Designing a nanobody against a bacterial relaxase domain

A tyrosine on a target helix, with a second tyrosine in the loop just beyond, marks this site on a bacterial Relaxase/Mobilization nuclease domain protein. Around it lie small helical residues and many acidic ones. Nothing here has been tested at the bench: all structures and effects on binding are computed.

Target: MILTALPFLPFLEQNAHRAAEQTATVPEYPRNIRERLQGKKAVQTTPEKDGIQRMVDRAAKRAEGKGAGYDCWAAVHNLKQMAATVAAYGQYGYSPEELDAALVSANADLQDSTAKLKALDAAIREKKELQTQVLAYAKTKPARDGLKAQKTEKARSAYRERHESDFIIADAATRYFRAHGVSKLPSHKALQAEIERLTAEKNAHYNEYREKKARVKELHTVKSNLSQILQGEKDREKKHEHER

Starting nanobody: QVQLVESGGGVVQPGRSLRLSCAASGSTSSILRMGWYRQAPGKQRELVASIGISSGFTNYADSVKGRFTISRDNSKNTMYLQMNSLKPEDTAVYYCYADARGSGPYWSLLGRIYWGQGTQVTVSS

Computed backbone of the complex, before any changes:
Amino acid sequence: MILTALPFLPFLEQNAHRAAEQTATVPEYPRNIRERLQGKKAVQTTPEKDGIQRMVDRAAKRAEGKGAGYDCWAAVHNLKQMAATVAAYGQYGYSPEELDAALVSANADLQDSTAKLKALDAAIREKKELQTQVLAYAKTKPARDGLKAQKTEKARSAYRERHESDFIIADAATRYFRAHGVSKLPSHKALQAEIERLTAEKNAHYNEYREKKARVKELHTVKSNLSQILQGEKDREKKHEHER
Amino acid sequence: QVQLVESGGGVVQPGRSLRLSCAASGSTSSILRMGWYRQAPGKQRELVASIGISSGFTNYADSVKGRFTISRDNSKNTMYLQMNSLKPEDTAVYYCYADARGSGPYWSLLGRIYWGQGTQVTVSS
Repeated sequence: MILTALPFLPFLEQNAHRAAEQTATVPEYPRNIRERLQGKKAVQTTPEKDGIQRMVDRAAKRAEGKGAGYDCWAAVHNLKQMAATVAAYGQYGYSPEELDAALVSANADLQDSTAKLKALDAAIREKKELQTQVLAYAKTKPARDGLKAQKTEKARSAYRERHESDFIIADAATRYFRAHGVSKLPSHKALQAEIERLTAEKNAHYNEYREKKARVKELHTVKSNLSQILQGEKDREKKHEHER
Repeated sequence: QVQLVESGGGVVQPGRSLRLSCAASGSTSSILRMGWYRQAPGKQRELVASIGISSGFTNYADSVKGRFTISRDNSKNTMYLQMNSLKPEDTAVYYCYADARGSGPYWSLLGRIYWGQGTQVTVSS
């Protein structure tokens, strides 16, 4: 659902204000906020590493049989997440178009990162398979040299039969090299260095991928929470219509 | 804070080409992705093309694939959209956009979208 939230910004700010006021009377969080601001930057004391969390559908959880303790926690949790959601929405100036554009952009960046990691994985796999074939072929050298040392065709046939497994491996590796356009075998050291370089490049990009994935998740959470906040306001408007 | 200025719009005949430019200024190191949206009269704004600043990877709307090319000049903080084989349905206001990482300590992952003022492209026979 696309949020048409710009005409609702003052309303959302009122809901964030009300949510903060409701939690300020008793909650642990408001009680220590003055302490945390003394001698520290004005940073929110909620768990920073978790970011904005999804609001709980309390009615659905009660229907599942969750008790009053859970519902109390969920009520406090939802007030905190509503306040955080509205603050993020208002602070960054998202309109419905901007939130959707941010999701499209964040997904495109995640897709780019995923494609890059997949390409690096494929390149690493290819180099490792080449390395395996080069090593297997190298282990057959005594047999290959021994065949060259045979003086008659009869002796060479007998030699190949006695060393059949070695020549099966050598022939398979040669087919691999031909199929992959390998005319000059790289050294094991050179292949290992390249595999290590590609692996390091992949690891460097993995942190960027995680950040992009986290951003997509957080934007979806904000959108989901805003939808719940707006639905809750529609329900309150129905009750006020009845009384007015 | 990022500011974007488009240029290069105009009126052209079908089959011809245009090149749009978008110059970025301000906190350009925070930009994660840039691209182009377009909006025809009475329609919603739609993505045309985008480019990841770090990756260089491009994305295109199906309707422009093979005809439009997005590129970036790293030294000038300028993004380009080469529009070839233009059709009347390409007529729209084209907006440059930038998706920039937010600088706030609490919500640094959310970022912000910046828009240019738009440049008119008209393809008429």

Numbering runs sequentially along each chain, not by an antibody scheme. Mutations are always in the binder, and each step modifies the incumbent, the best design so far.

Q: What do Y106R, W107F and L109F do in CDR3?

A: Together they are predicted to be neutral. Phe107 keeps tryptophan's contacts with target Ile52, Ala88 and Tyr92, suggesting a smaller ring suffices. Phe109 adds packing on target Glu211 and Arg215, and position 106 stays peripheral. The starting design remains the incumbent.

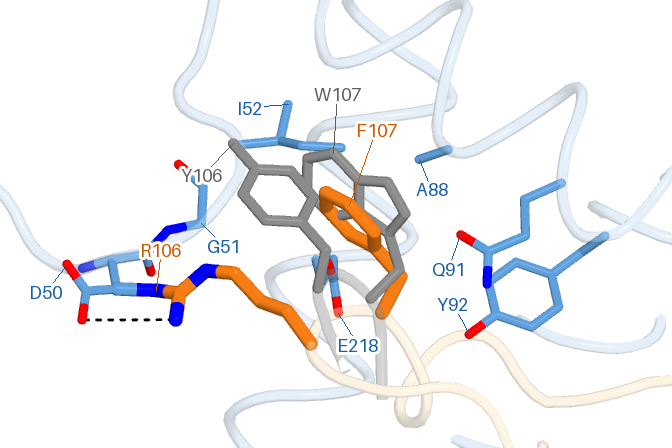
W107F and Y106R near target Ile52, Ala88 and Tyr92, with old side chains gray, new ones orange and target residues blue. Each close-up shows one of several predicted models, with close polar atoms joined by dashes; a bond that most other predictions lack is treated as absent in the text.

Q: How do R33S in CDR1 and F57K and N59L in CDR2 fare?

A: The predicted effect is strongly negative, and no reliable pose emerges. In the incumbent, Arg33 forms salt bridges with target Asp109 and Asp112, Phe57 rests on that Asp112, and Asn59 grazes target Ala108. Losing the charge pairing is a plausible cause, though it is not isolated.

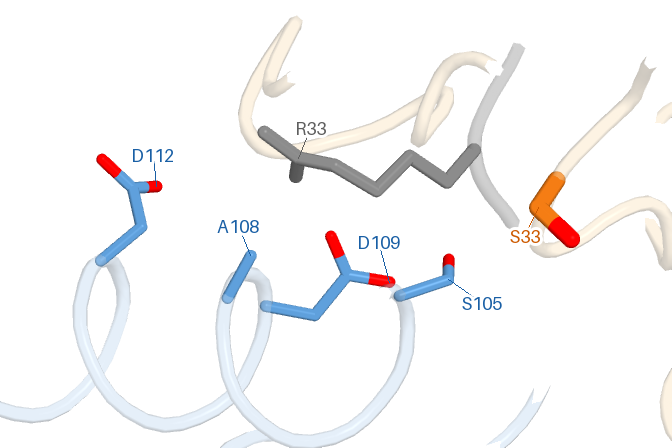
R33S beside target Ser105, Ala108, Asp109 and Asp112.

Q: What about G52L in CDR2 with G104S in CDR3?

A: The pair is predicted to be strongly deleterious, leaving the binder's placement uncertain. Gly52 only brushes target Asp109 and Asp112, and Gly104 target Tyr92. Side chains here might crowd the interface or restrict the loops.

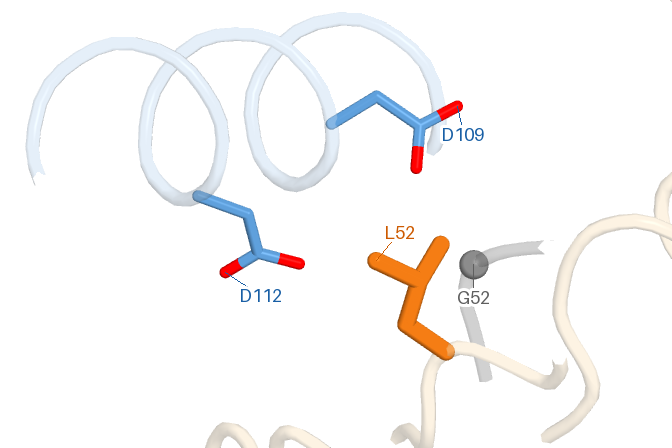
G52L beside target Asp109 and Asp112.

Q: And G104S with Y97R, at the base of CDR3?

A: Again the predicted effect is strongly negative, with no dependable pose. Tyr97 has only a faint contact with target Ser105, which explains little. G104S is common to this step and the previous one, but never appears alone.

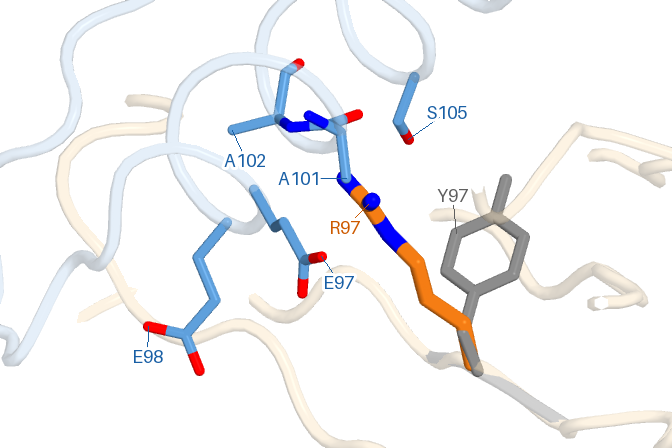
Y97R, overlaid on the incumbent's pose, near target Glu98, Ala101 and Ser105.

Q: What follows from S54L in CDR2 and G102S in CDR3?

A: They are predicted to be deleterious. Leucine cannot make Ser54's hydrogen bond to target Glu208 and finds no lasting contact instead, a likely cost. Ser102, like glycine, just skims target Tyr92.

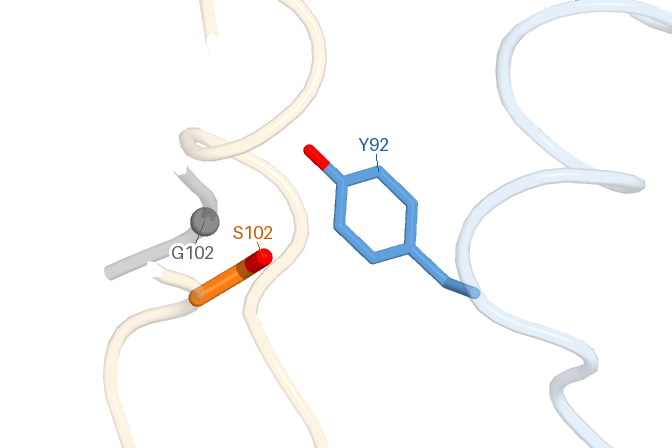
G102S near target Tyr92.

Q: What happens with G52L, N59W and L110Y?

A: A large negative effect is predicted, and the complex has no trustworthy pose. Leu110 in CDR3 normally nestles among target Tyr92, Glu218 and Leu219, its backbone bonding to target Tyr94 and Arg215. Tyrosine may be too bulky there, although all three mutations add size.

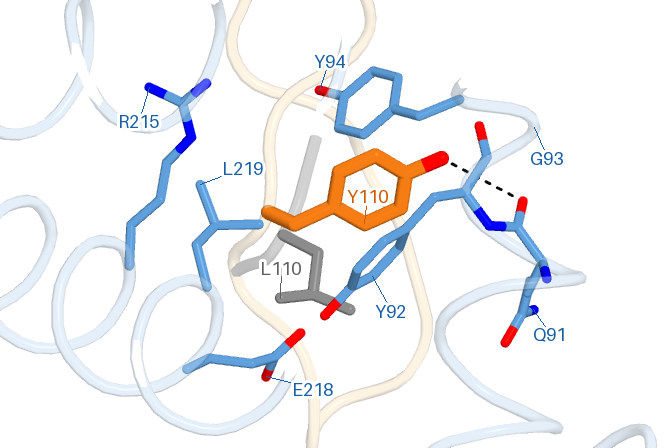
L110Y among target Tyr92, Tyr94, Arg215, Glu218 and Leu219.

Q: How do N59Q and Y106D compare?

A: They are predicted to be beneficial, and both enter the incumbent. The longer Gln59 packs against target Ala108, which asparagine only grazed, while Asp106 remains marginal. The pose shifts, bringing Phe57 onto target Ala108 and Gln111 but costing Arg33 and Ser55 their bonds to target Asp112. Broader packing may outweigh those losses.

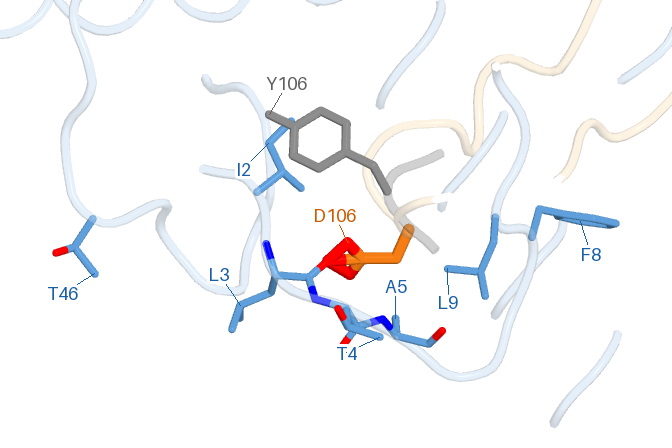
Y106D near target Leu3, Ala5 and Thr46.

Q: What comes of R33Y with R112G in CDR3?

A: The predicted effect is strongly negative, with no credible pose. Tyrosine cannot reproduce Arg33's salt bridge to target Asp109, whereas binder Arg112 had hardly any contact with target Tyr94. As with R33S, the acidic patch seems to need its positive partner.

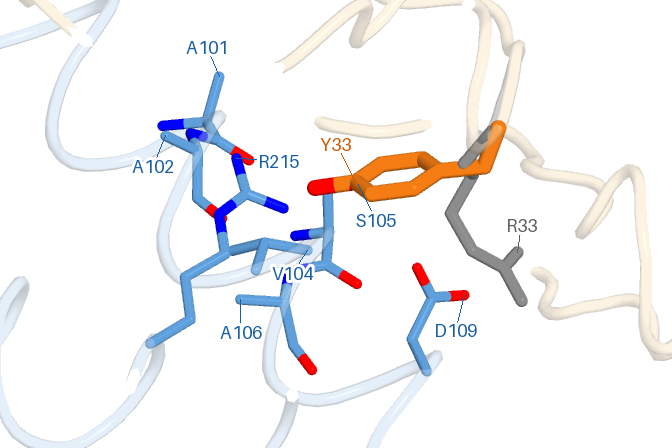
R33Y, overlaid on the incumbent's pose, near target Ser105, Asp109 and Arg215.

Q: What do G104D and I113A do in CDR3?

A: This combination is predicted to be deleterious. Asp104 gains a hydrogen bond to target Gln91, but Ala113 trades isoleucine's packing on target Ala101 and Ala102 for contact with Glu98, and the binder moves. Those small target residues probably need a larger hydrophobic side chain to reach them.

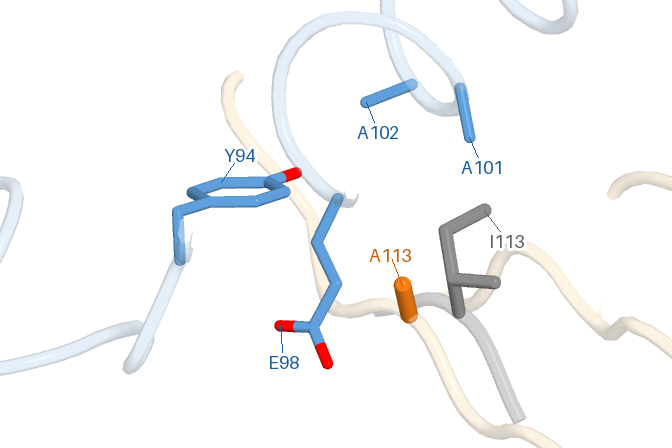
I113A near target Glu98, Ala101 and Ala102.

Q: How about G111H and Y114N, also in CDR3?

A: Their predicted effect is neutral, so the incumbent stands. His111 keeps glycine's backbone bond to target Tyr94 and adds packing and a hydrogen bond with target Arg215. In the shifted pose, however, Asp99 loses its salt bridge to that arginine and Leu110 its backbone bonds, perhaps cancelling the gain. Neither residue at 114 makes lasting contact.

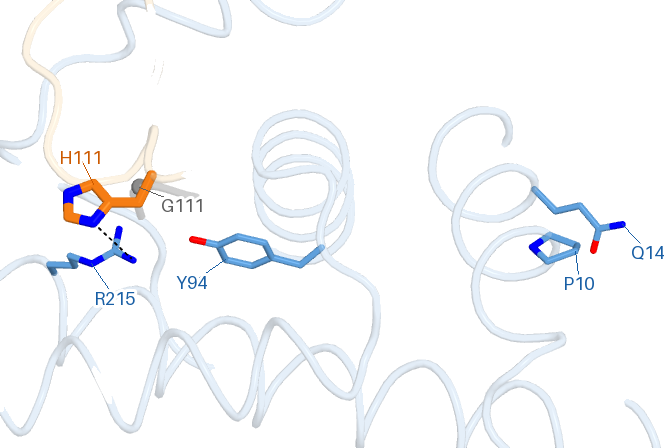
G111H near target Tyr94 and Arg215.

Q: What is the effect of L110Q with Y114W?

A: It is predicted to be strongly deleterious, and no convincing pose is found. Leu110 lies against target Tyr92, Tyr94, Glu218, Leu219 and Val222, a largely nonpolar pocket that may suit an amide poorly. Tyr114 has no stable target contact to lose.

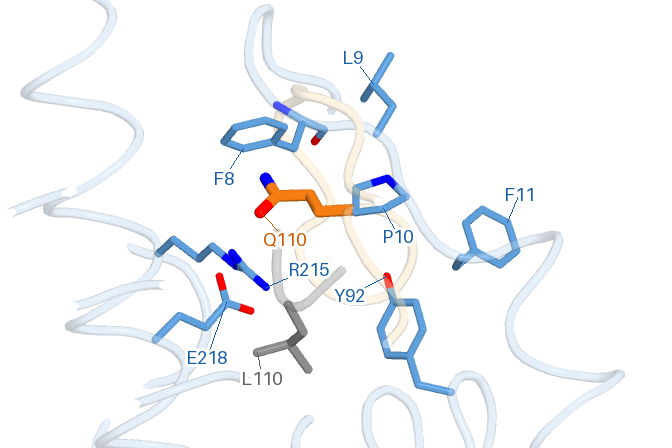
L110Q, overlaid on the incumbent's pose, near target Tyr92, Arg215 and Glu218.

Q: And L32F in CDR1 with L110V?

A: The predicted effect is strongly negative. Phe32 presses on target Asp109, which leucine only brushed, and Arg33 loses its salt bridge there as the pose shifts. Val110 stays in the pocket but lacks leucine's backbone bonds. Either the intruding ring or valine's branching near the backbone could be responsible.

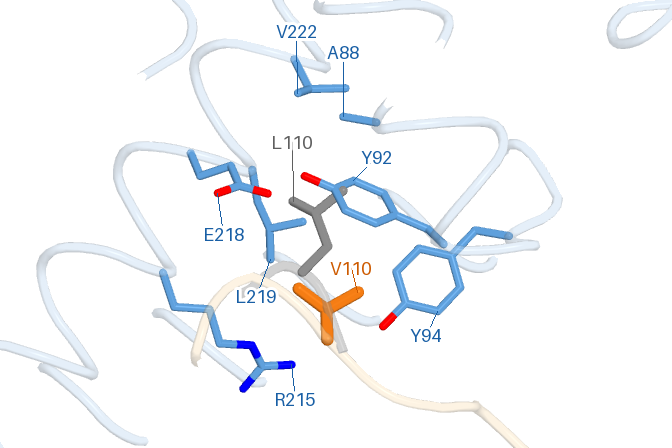
L110V among target Tyr92, Tyr94, Arg215 and Leu219.

Q: What about L32Q with D99M in CDR3?

A: These are predicted to be deleterious. Met99 packs on target Ala102 but gives up aspartate's hydrogen bond to target Ser105 and salt bridge to Arg215. Gln32 makes no lasting contact, and the shifted Leu110 loses its backbone bonds. Fewer polar links may explain the result.

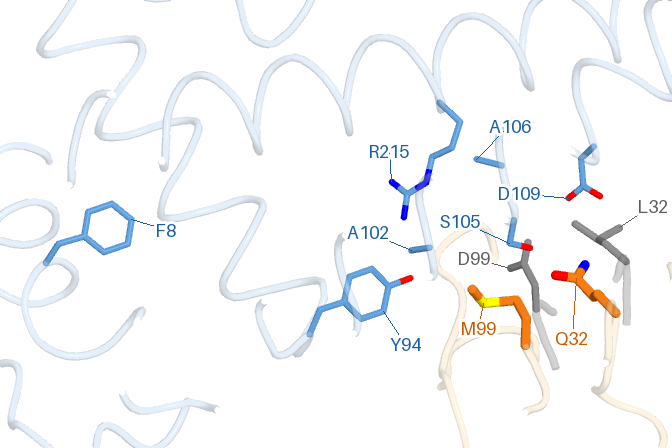
D99M and L32Q near target Ala102, Ser105, Asp109 and Arg215.

Q: How do L32W and F57D fare?

A: A strongly negative effect is predicted, without a reliable pose. Phe57 covers target Ala108, Gln111 and Asp112, so aspartate would bring like charges together. Trp32 might also crowd target Asp109 and Arg215, which leucine lightly touches.

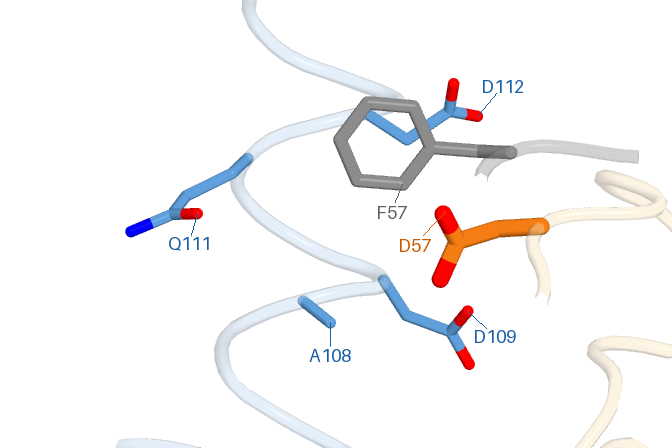
F57D beside target Ala108, Gln111 and Asp112.

Q: What do L32M, F57G and W107H do together?

A: The predicted effect is positive, and all three join the incumbent. Flexible Met32 packs on target Arg215. Gly57 sheds the ring's packing, while His107 keeps only target Tyr92 of tryptophan's partners and bonds to it through the backbone. As the pose shifts, Gln59 leaves target Ala108, but Arg33 and Ser55 regain their bonds to target Asp112. Reduced bulk may let these polar groups meet.

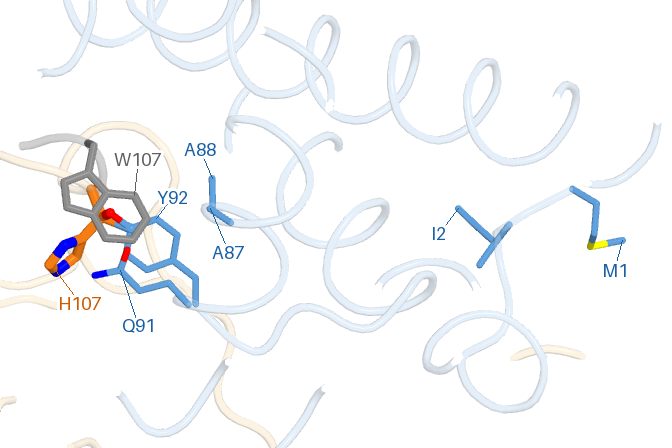
W107H near target Ala88, Gln91 and Tyr92.

Q: What follows from D99H with L110A?

A: They are predicted to be beneficial, and the incumbent takes both. His99 packs on target Ala102 and, unlike methionine, keeps the hydrogen bond to target Ser105. It forfeits the salt bridge to target Arg215 but removes a negative charge near target Asp109, possibly a net gain. Ala110 still touches target Tyr92, Tyr94 and Leu219 and keeps the backbone bond to Tyr94, so the pocket apparently need not be filled.

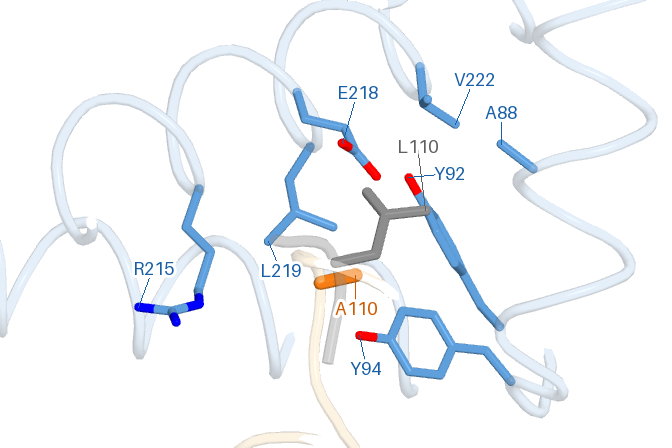
L110A among target Tyr92, Tyr94 and Leu219.

Q: What about S55K in CDR2 and S108I in CDR3?

A: The pair is predicted to be neutral and is not kept. Lys55 exchanges serine's hydrogen bond to target Asp112 for a salt bridge to target Glu208 and wider packing. Ile108 extends serine's contact with target Tyr92 to Gln91. The trade appears even.

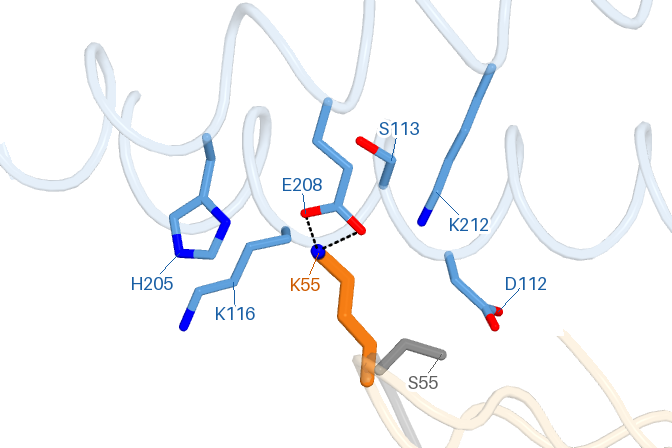
S55K near target Asp112, Lys116 and Glu208.

The best design carries L32M, F57G, N59Q, D99H, Y106D, W107H and L110A. It is predicted to bind far better than the start, with a confidently modelled interface.

Final nanobody: QVQLVESGGGVVQPGRSLRLSCAASGSTSSIMRMGWYRQAPGKQRELVASIGISSGGTQYADSVKGRFTISRDNSKNTMYLQMNSLKPEDTAVYYCYAHARGSGPDHSLAGRIYWGQGTQVTVSS

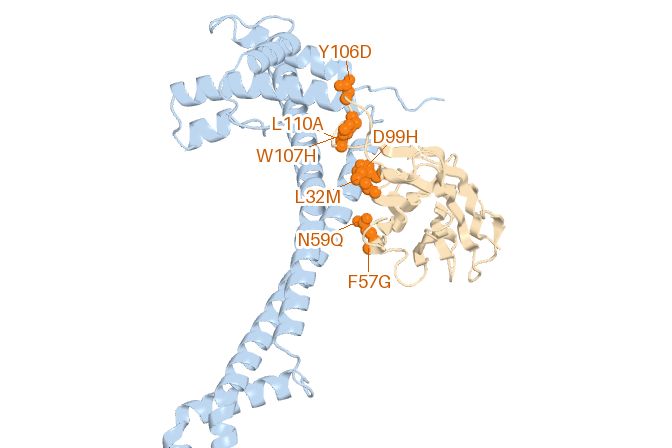
The final complex, with the target pale blue, the binder pale orange and mutated side chains as orange spheres.

Q: What does this target want from a binder?

A: The predictions favor arginine at binder position 33 against target Asp109 and Asp112, supported by serines at 54 and 55 bonding to target Glu208 and Asp112. They favor a flexible nonpolar residue at 32, a side chain at 99 that hydrogen-bonds to target Ser105, and a sizeable hydrophobe at 113 over target Ala102. Binder Arg101 pairs with target Glu211. The backbone of binder residues 109 to 111 holds target Arg215 and Tyr94, with alanine or leucine at 110 against target Tyr92.

The predictions disfavor designs with aromatics at 32, charges at 57, replacements for glycines 52 and 104, or tyrosine, glutamine or valine at 110. Since every step combines mutations, these individual preferences remain inferences.